The surface that this binder covers is mostly helical, with a short loop at its edge. It belongs to a bacterial DUF1845 domain-containing protein, and it combines a nonpolar patch of leucine, isoleucine and aromatic side chains with a region rich in lysine and arginine. The binder is a 65-residue minibinder with three helices.

Target sequence: MKDTKKYDAQIIVNDIYLIVLWDKDYFNKGINDPRVSGKRVAEGLFSIEAFASNKREEHKLSSALARKLRPEISKRISETENQLRVSLEALTKELNDPIVKAVNVSLEKSEQYPVTIEKGKGTPLVNSFIRLFVILNEITKALKELHFKGVVERSEYKKREKIYAKPLRRLMNDLNLIIKNYHKHRKS

Starting binder sequence: MSSSRKGDTFEQATSRLLAYRSRLYELLDEVAAATGEDEDDLDDRYVQATEEQFEEGIAELESRL

Predicted complex (target, then binder):
């Protein structure tokens, strides 16, 4: 039995769009890619939680501010989760159409890409954020099934994938802005 | 570019930037629908951290509609 587990959580995503959204350098060491990655946001969320727990007197104000940010961040993550779940429910209804269900397709050809949270870094905010990737993965799997069943052409499948991912992309941008401004403020 | 930024708390400054970002997102959605441009590319091009960049982006997008 292996006893060298290095992760608090590992989630498998099955689409290139998702793993690149998480780790923009996964396939290529991109230079000057300006996009915010899920990995960077997760690191920032962990940092906010670490500062919220800091008891040192010289960090009293920055720690208090981090503690105030946690519920606001949690609310934004929850709102995005709700949007993704609505999208997944809609796709599930499309798949449950009797004519669509009658066509059974084999989907065993799944790509597998790891999304990992390092040991010691699986905090409540981080874990709630990573859950969004789980839901988006289910959305992309549903879209792929509709495509393989001939319901959705390839160009429409690609377009819908981006539309359904948009709430998560925009959340990542907003969280990055909040986290960056927090650190800028605490250092000034 | 009209409002004063002096004396803003962290919360006031961050809320203002997020409100500008929200308006920007509305405009980006309208532009994507009107032009057919890629939504990810539009978001990447206009999502900036500074207030000056947000105001310029909003004005530009409004002029395209």
């Amino acid at each position: 039995m292996k006893d060298t587990k290095k992760y608090d959580a590992q989630i498998i995503v099955n689409d290139i769009y998702l793993i690149v959204l998480w780790d923009k350098d996964y396939f290529n060491k991109g230079i000057n890619d300006p996009r915010v990655s899920g990995k960077r946001v997760a690191e920032g969320l962990f940092s906010i939680e670490a500062f919220a727990s800091n008891k040192r007197e010289e960090h009293k104000l920055s720690s208090a501010l981090a503690r105030k940010l946690r519920p606001e961040i949690s609310k934004r993550i929850s709102e995005t989760e709700n949007q993704l779940r609505v999208s997944l429910e809609a796709l599930t209804k499309e798949l449950n159409d009797p004519i669509v269900k009658a066509v059974n397709v084999s989907l065993e050809k799944s790509e597998q890409y790891p999304v990992t949270i390092e040991k010691g870094k699986g905090t409540p905010l981080v874990n709630s954020f990573i859950r969004l990737f789980v839901i988006l993965n289910e959305i992309t799997k549903a879209l792929k099934e509709l495509h393989f069943k001939g319901v959705v052409e390839r160009s429409e499948y690609k377009k819908r994938e981006k539309i359904y991912a948009k709430p998560l992309r925009r959340l990542m941008n907003d969280l990055n802005l909040i986290i960056k401004n927090y650190h800028k403020h605490r250092k000034s | 570019m009209s409002s004063s930024r002096k004396g803003d708390t962290f919360e006031q400054a961050t809320s203002r930037l997020l409100a500008y970002r929200s308006r920007l997102y509305e405009l980006l959605d309208e532009v994507a629908a009107a032009t057919g441009e890629d939504e990810d590319d539009l978001d990447d091009r206009y999502v900036q951290a500074t207030e000056e960049q947000f105001e310029e982006g909003i004005a530009e997008l409004e002029s395209r509609l």

Every structure and every judgment of binding here comes from computation, not from experiment. Each variant makes one substitution in the incumbent, the best design so far, and is compared with it. At the start, the binder's first helix runs from the nonpolar patch to the basic region, which is also met by acidic residues of the following loop and second helix.

In the variant with glutamate in place of Asp29, predicted recognition of the target is poorer than in the incumbent. From the first helix, aspartate forms salt bridges with the target's Lys166 and Arg170, whereas glutamate keeps only the bridge to Arg170. The binder's nearby Tyr25 also loses its hydrogen bonds to the target. Since the charge is unchanged, the extra methylene probably puts the carboxylate in a less useful place.

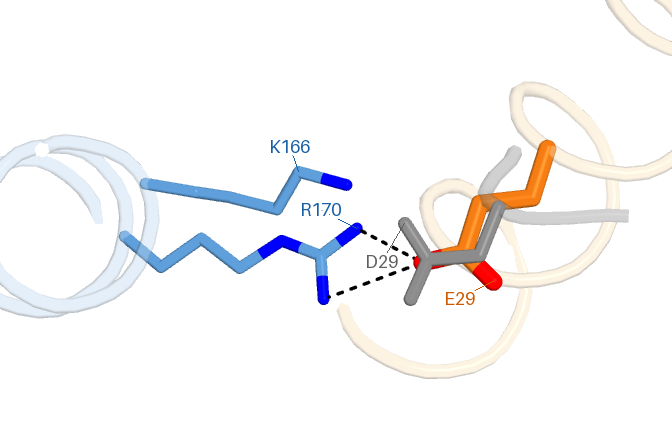
Glutamate (orange) in place of Asp29 (gray), with the target's Lys166 and Arg170 in blue. In every panel, a dashed line is a polar contact in that particular model; the description keeps to bonds found in a majority of the models.

Introduced into this binder, glutamate in place of Leu18 is a predicted setback for binding. This first-helix leucine rests against the target's Asp174, Leu177 and Ile178. Glutamate exchanges those contacts for a salt bridge with the target's Arg76. The ion pair apparently cannot repay the lost packing and the cost of drawing a charge out of water.

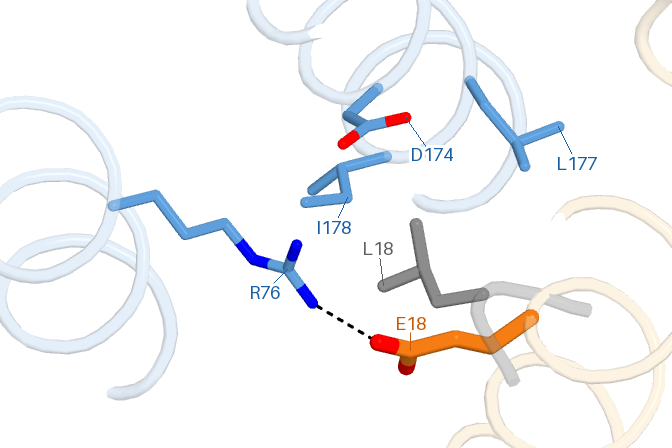
Glutamate in place of Leu18, with the target's Arg76, Asp174, Leu177 and Ile178.

As for glutamate in place of Leu28, the binder ends up binding worse in the model. Leucine, also on the first helix, only grazes the target's Arg170, and glutamate forms a salt bridge with it. Elsewhere, however, the binder's Asp38 loses its hold on the target's Lys162, and its Arg21 loses a hydrogen bond to the target backbone. An added charge may unsettle pairings that already exist.

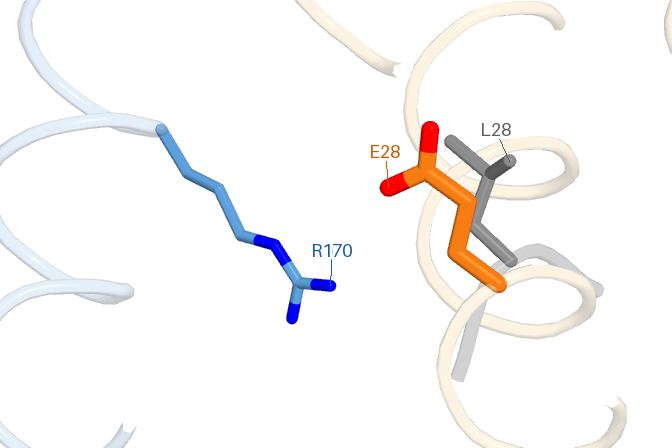
Glutamate in place of Leu28, beside the target's Arg170.

With alanine in place of Leu18, modelled recognition of the target is poorer than in the incumbent. The methyl group loses leucine's contacts with the target's Asp174, Leu177 and Ile178 and scarcely reaches Arg76. Because alanine brings no charge, this result suggests that the nonpolar bulk of leucine matters in itself.

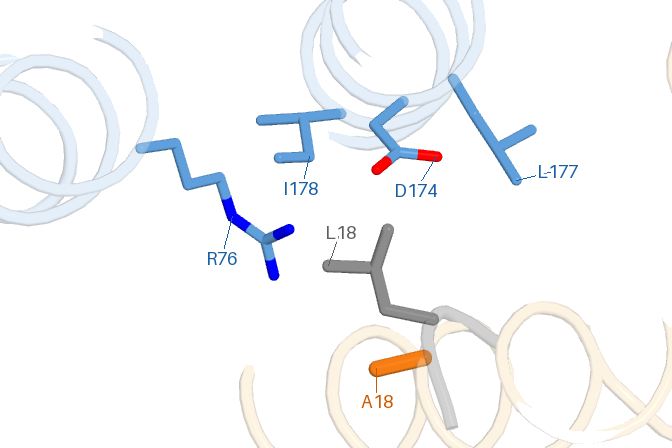
Alanine in place of Leu18, with the target's Arg76, Asp174, Leu177 and Ile178.

Histidine in place of Tyr25 is a setback for computed binding. Tyrosine lies against the target's Arg170 and hydrogen-bonds both to its backbone and to the target's Asp174. Histidine still packs and hydrogen-bonds with Arg170 but makes no bond to Asp174, plausibly because the smaller ring lacks the reach of the phenol.

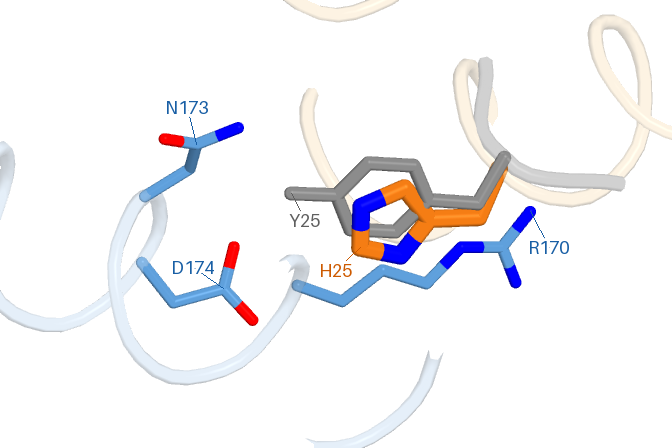
Histidine in place of Tyr25, with the target's Arg170, Asn173 and Asp174.

Given tryptophan in place of Glu60, the binder is predicted to end up binding worse. Neither side chain makes a lasting contact with the target from this third-helix position. Contacts shift elsewhere, including loss of the salt bridge from the binder's Asp43 to the target's Arg170, but nothing at the substituted site explains the result.

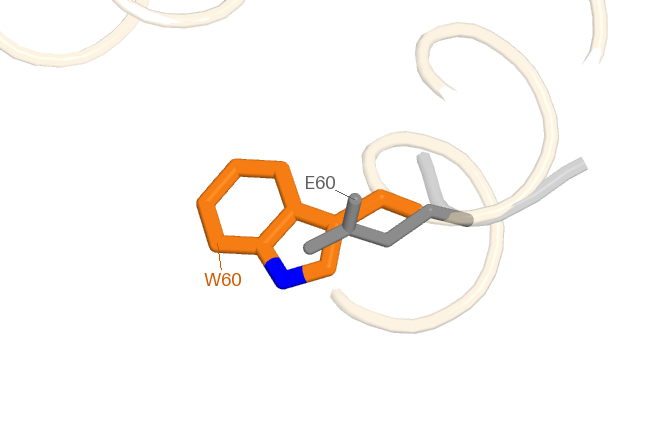
Tryptophan in place of Glu60, with the old binder laid onto the new pose and no target residue close enough to draw.

In the variant with histidine in place of Leu18, predicted recognition falls below that of the incumbent. Histidine hydrogen-bonds to the target's Arg76 and packs against it and Ile178, but gives up leucine's contacts with Asp174 and Leu177. A charged, a small and a polar aromatic replacement have each ranked lower, which points to a preference for a sizeable aliphatic side chain.

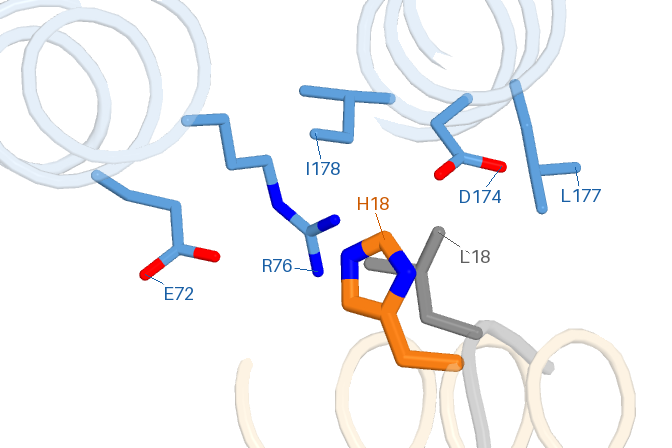
Histidine in place of Leu18, with the target's Glu72, Arg76, Asp174, Leu177 and Ile178.

Introduced into the loop after the first helix, glutamine in place of Asp38 is a large setback for predicted binding. Aspartate lies against the target's Lys162 and forms a salt bridge that a neutral amide cannot reproduce. Losing the charge may be responsible, but the variant cannot be placed reliably on the target, so its contacts are unknown.

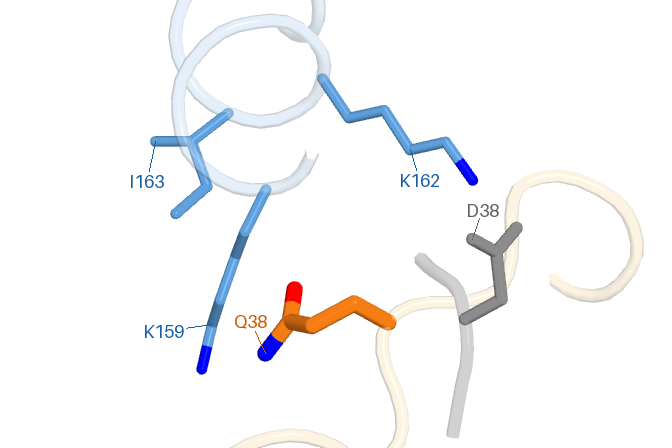
Glutamine in place of Asp38, laid onto the earlier design's pose, with the target's Lys159, Lys162 and Ile163.

As for glutamate in place of Asp40, the binder ends up binding better in the model. From the second helix, both acids hydrogen-bond to the target's Tyr17 and pack against Tyr17, Lys162 and Arg169. The salt bridge, however, moves from Arg169 to Lys162, while the binder's Asp43 takes over Arg169. The longer side chain seems to distribute the acids better across the basic region, even though the binder's Tyr25 loses its hydrogen bonds. Glu40 is carried forward.

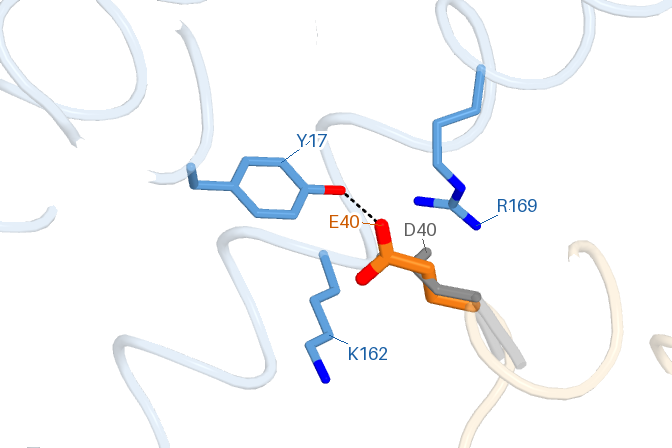
Glutamate in place of Asp40, with the target's Tyr17, Lys162 and Arg169.

In the variant with glutamine in place of Leu17, computed recognition is about equal to that of the incumbent. Glutamine preserves this first-helix position's packing against the target's Leu177 and adds a hydrogen bond to Asn181, and the binder's Tyr25 recovers its hydrogen bonds. Such bonds replace bonds to water, which may explain the lack of a net gain. Leu17 stays.

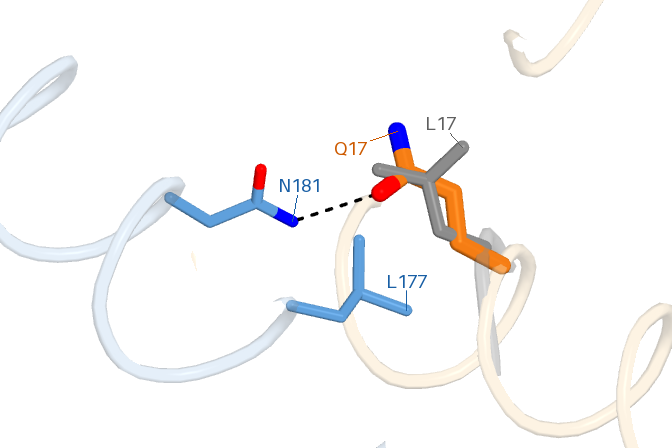
Glutamine in place of Leu17, with the target's Leu177 and Asn181.

Introduced into the loop after the second helix, alanine in place of Val47 is a predicted improvement for binding. Valine in the incumbent only brushes the target's Val36 and Asn173, whereas alanine settles against Asn173. The smaller side chain may permit a closer fit. Contacts also rearrange along the first helix, where Tyr25 regains its hydrogen bond to the backbone of the target's Arg170. Ala47 joins Glu40 in the incumbent.

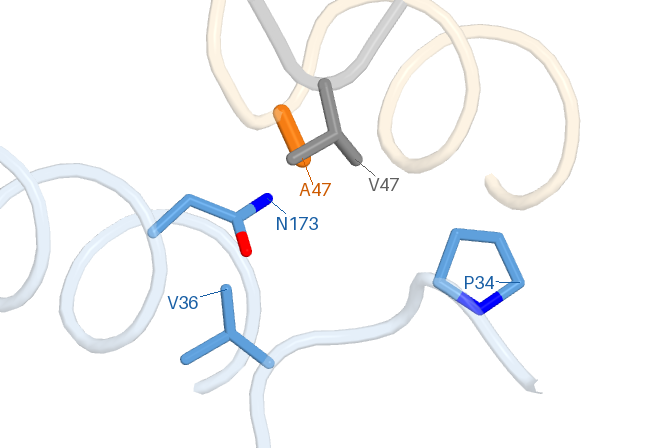
Alanine in place of Val47, with the target's Pro34, Val36 and Asn173.

When glutamine in place of Leu17 is tried on this new incumbent, the binder ends up with weaker predicted binding. Leucine now touches both Leu177 and Ile178 of the target. Glutamine again keeps Leu177 and bonds to Asn181, but it forfeits Ile178. A substitution that was neutral can thus become costly in another background, perhaps because the original residue now contributes more.

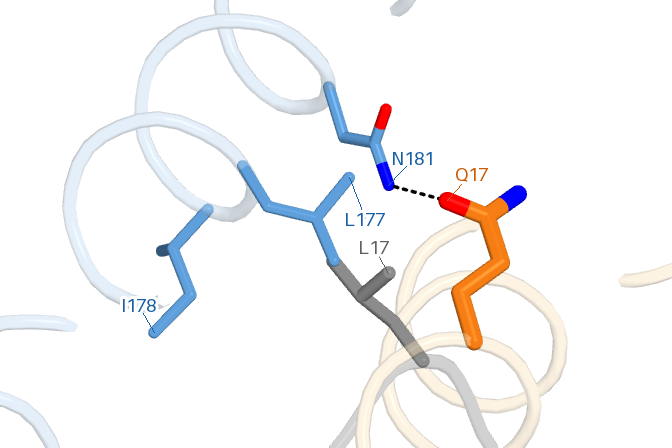
Glutamine in place of Leu17, with the target's Leu177, Ile178 and Asn181.

With lysine in place of Ser63, modelled recognition is poorer than in the incumbent. Neither residue engages the target steadily from the third helix, and the contacts do not account for the decline. Added positive charge could be unfavorable near a basic surface, but that is conjecture.

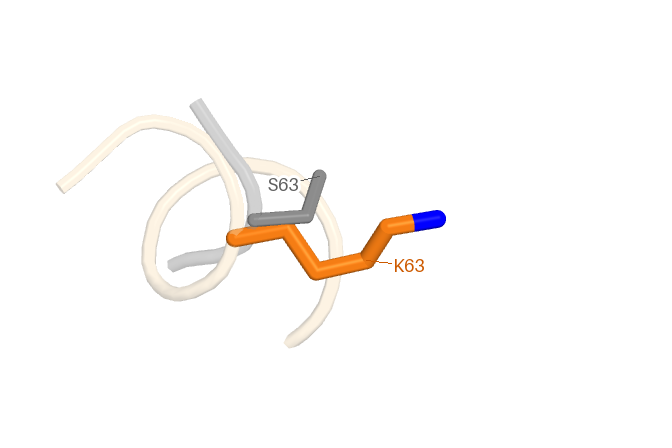
Lysine in place of Ser63, with no target residue near enough to draw.

Introduced into the third helix, leucine in place of Phe54 is an improvement for computed binding. Phenylalanine has no persistent target contact, and leucine only just reaches the target's Leu177. On the first helix, however, Glu11, Thr14 and Leu17 gain packing against the target's Lys68, Ile178 and Asn181, respectively. The benefit may therefore be indirect, through better seating of that helix, although the binder's Ala47 loses its packing against the target. Leu54 is carried forward.

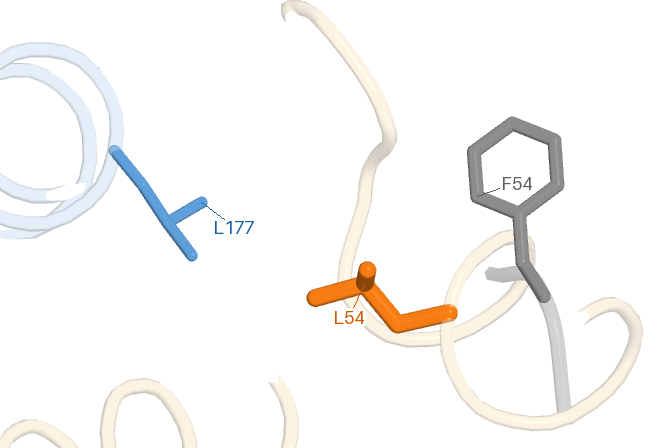
Leucine in place of Phe54, near the target's Leu177.

As for isoleucine in place of Tyr25, the binder ends up binding far worse in the model. Isoleucine still touches the target's Arg170, but the hydrogen bond to its backbone disappears, as do the packing and hydrogen bond with Asp174. Together with the milder loss for histidine, this suggests that the site rewards a long, flat side chain with a polar tip.

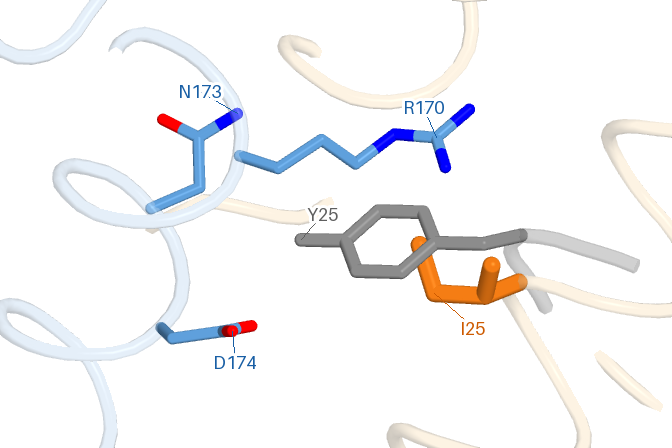
Isoleucine in place of Tyr25, with the target's Arg170, Asn173 and Asp174.

In the variant with valine in place of Leu54, predicted recognition is poorer than in the incumbent. The light contact with the target's Leu177 vanishes, and the binder's Thr14 and Leu17 lose the packing they gained with leucine. Valine may be too short and phenylalanine too bulky to support the same arrangement.

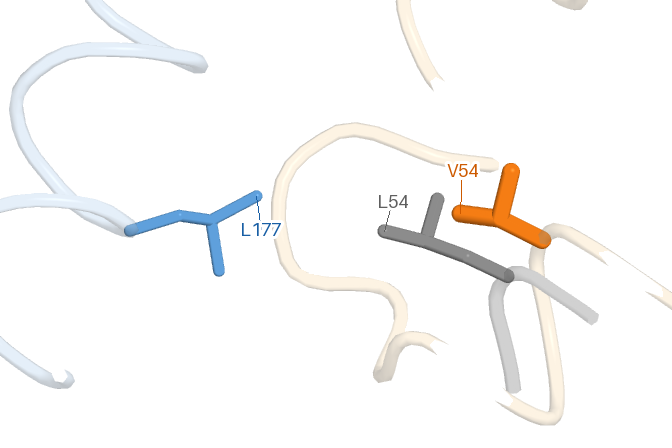
Valine in place of Leu54, with the target's Leu177.

The best design of the series carries glutamate in place of Asp40, alanine in place of Val47 and leucine in place of Phe54. It is predicted to bind far better than the starting design, and its interface is modelled with confidence.

Final binder sequence: MSSSRKGDTFEQATSRLLAYRSRLYELLDEVAAATGEDEEDLDDRYAQATEEQLEEGIAELESRL

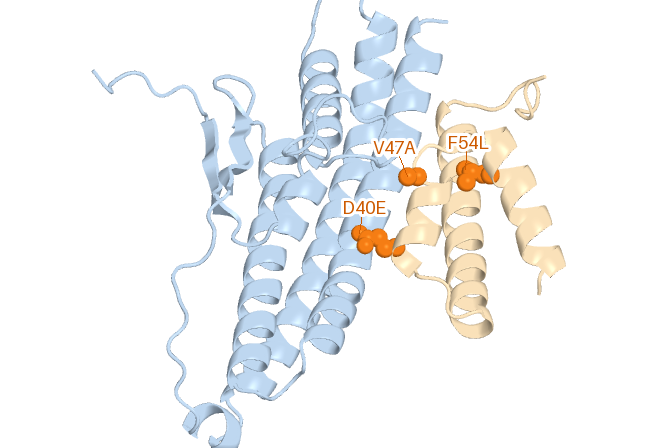
The whole final complex, with the target pale blue, the binder pale orange and the side chains that differ from the start as orange spheres.

Against this target, the predictions favor a first helix that presents nonpolar side chains with polar ones alongside. The binder's Phe10 covers the target's Leu65, Leu69, Tyr182 and His185, and its Thr14 meets Ile178, while its Glu11 and Arg21 pair with the target's Lys68 and Asp174. These positions were not varied, so their roles rest on modelled contacts alone. Among those tested, leucine is favored at 17 and 18, and tyrosine at 25, where it spans the target's Arg170 and Asp174.

Opposite the target's Lys162, Lys166, Arg169 and Arg170, the predictions favor acids of suitable length: aspartate at binder positions 29 and 38 and glutamate at 40, supported by Glu39 and Asp43. Near the target's loop they favor a small residue at 47, next to the binder's hydrogen-bonding Gln48, and in the third helix they favor leucine at 54. They disfavor trading leucine packing for a polar contact, replacing Tyr25 with a shorter side chain, neutralizing Asp38, and assuming that positions away from the interface can be changed without cost.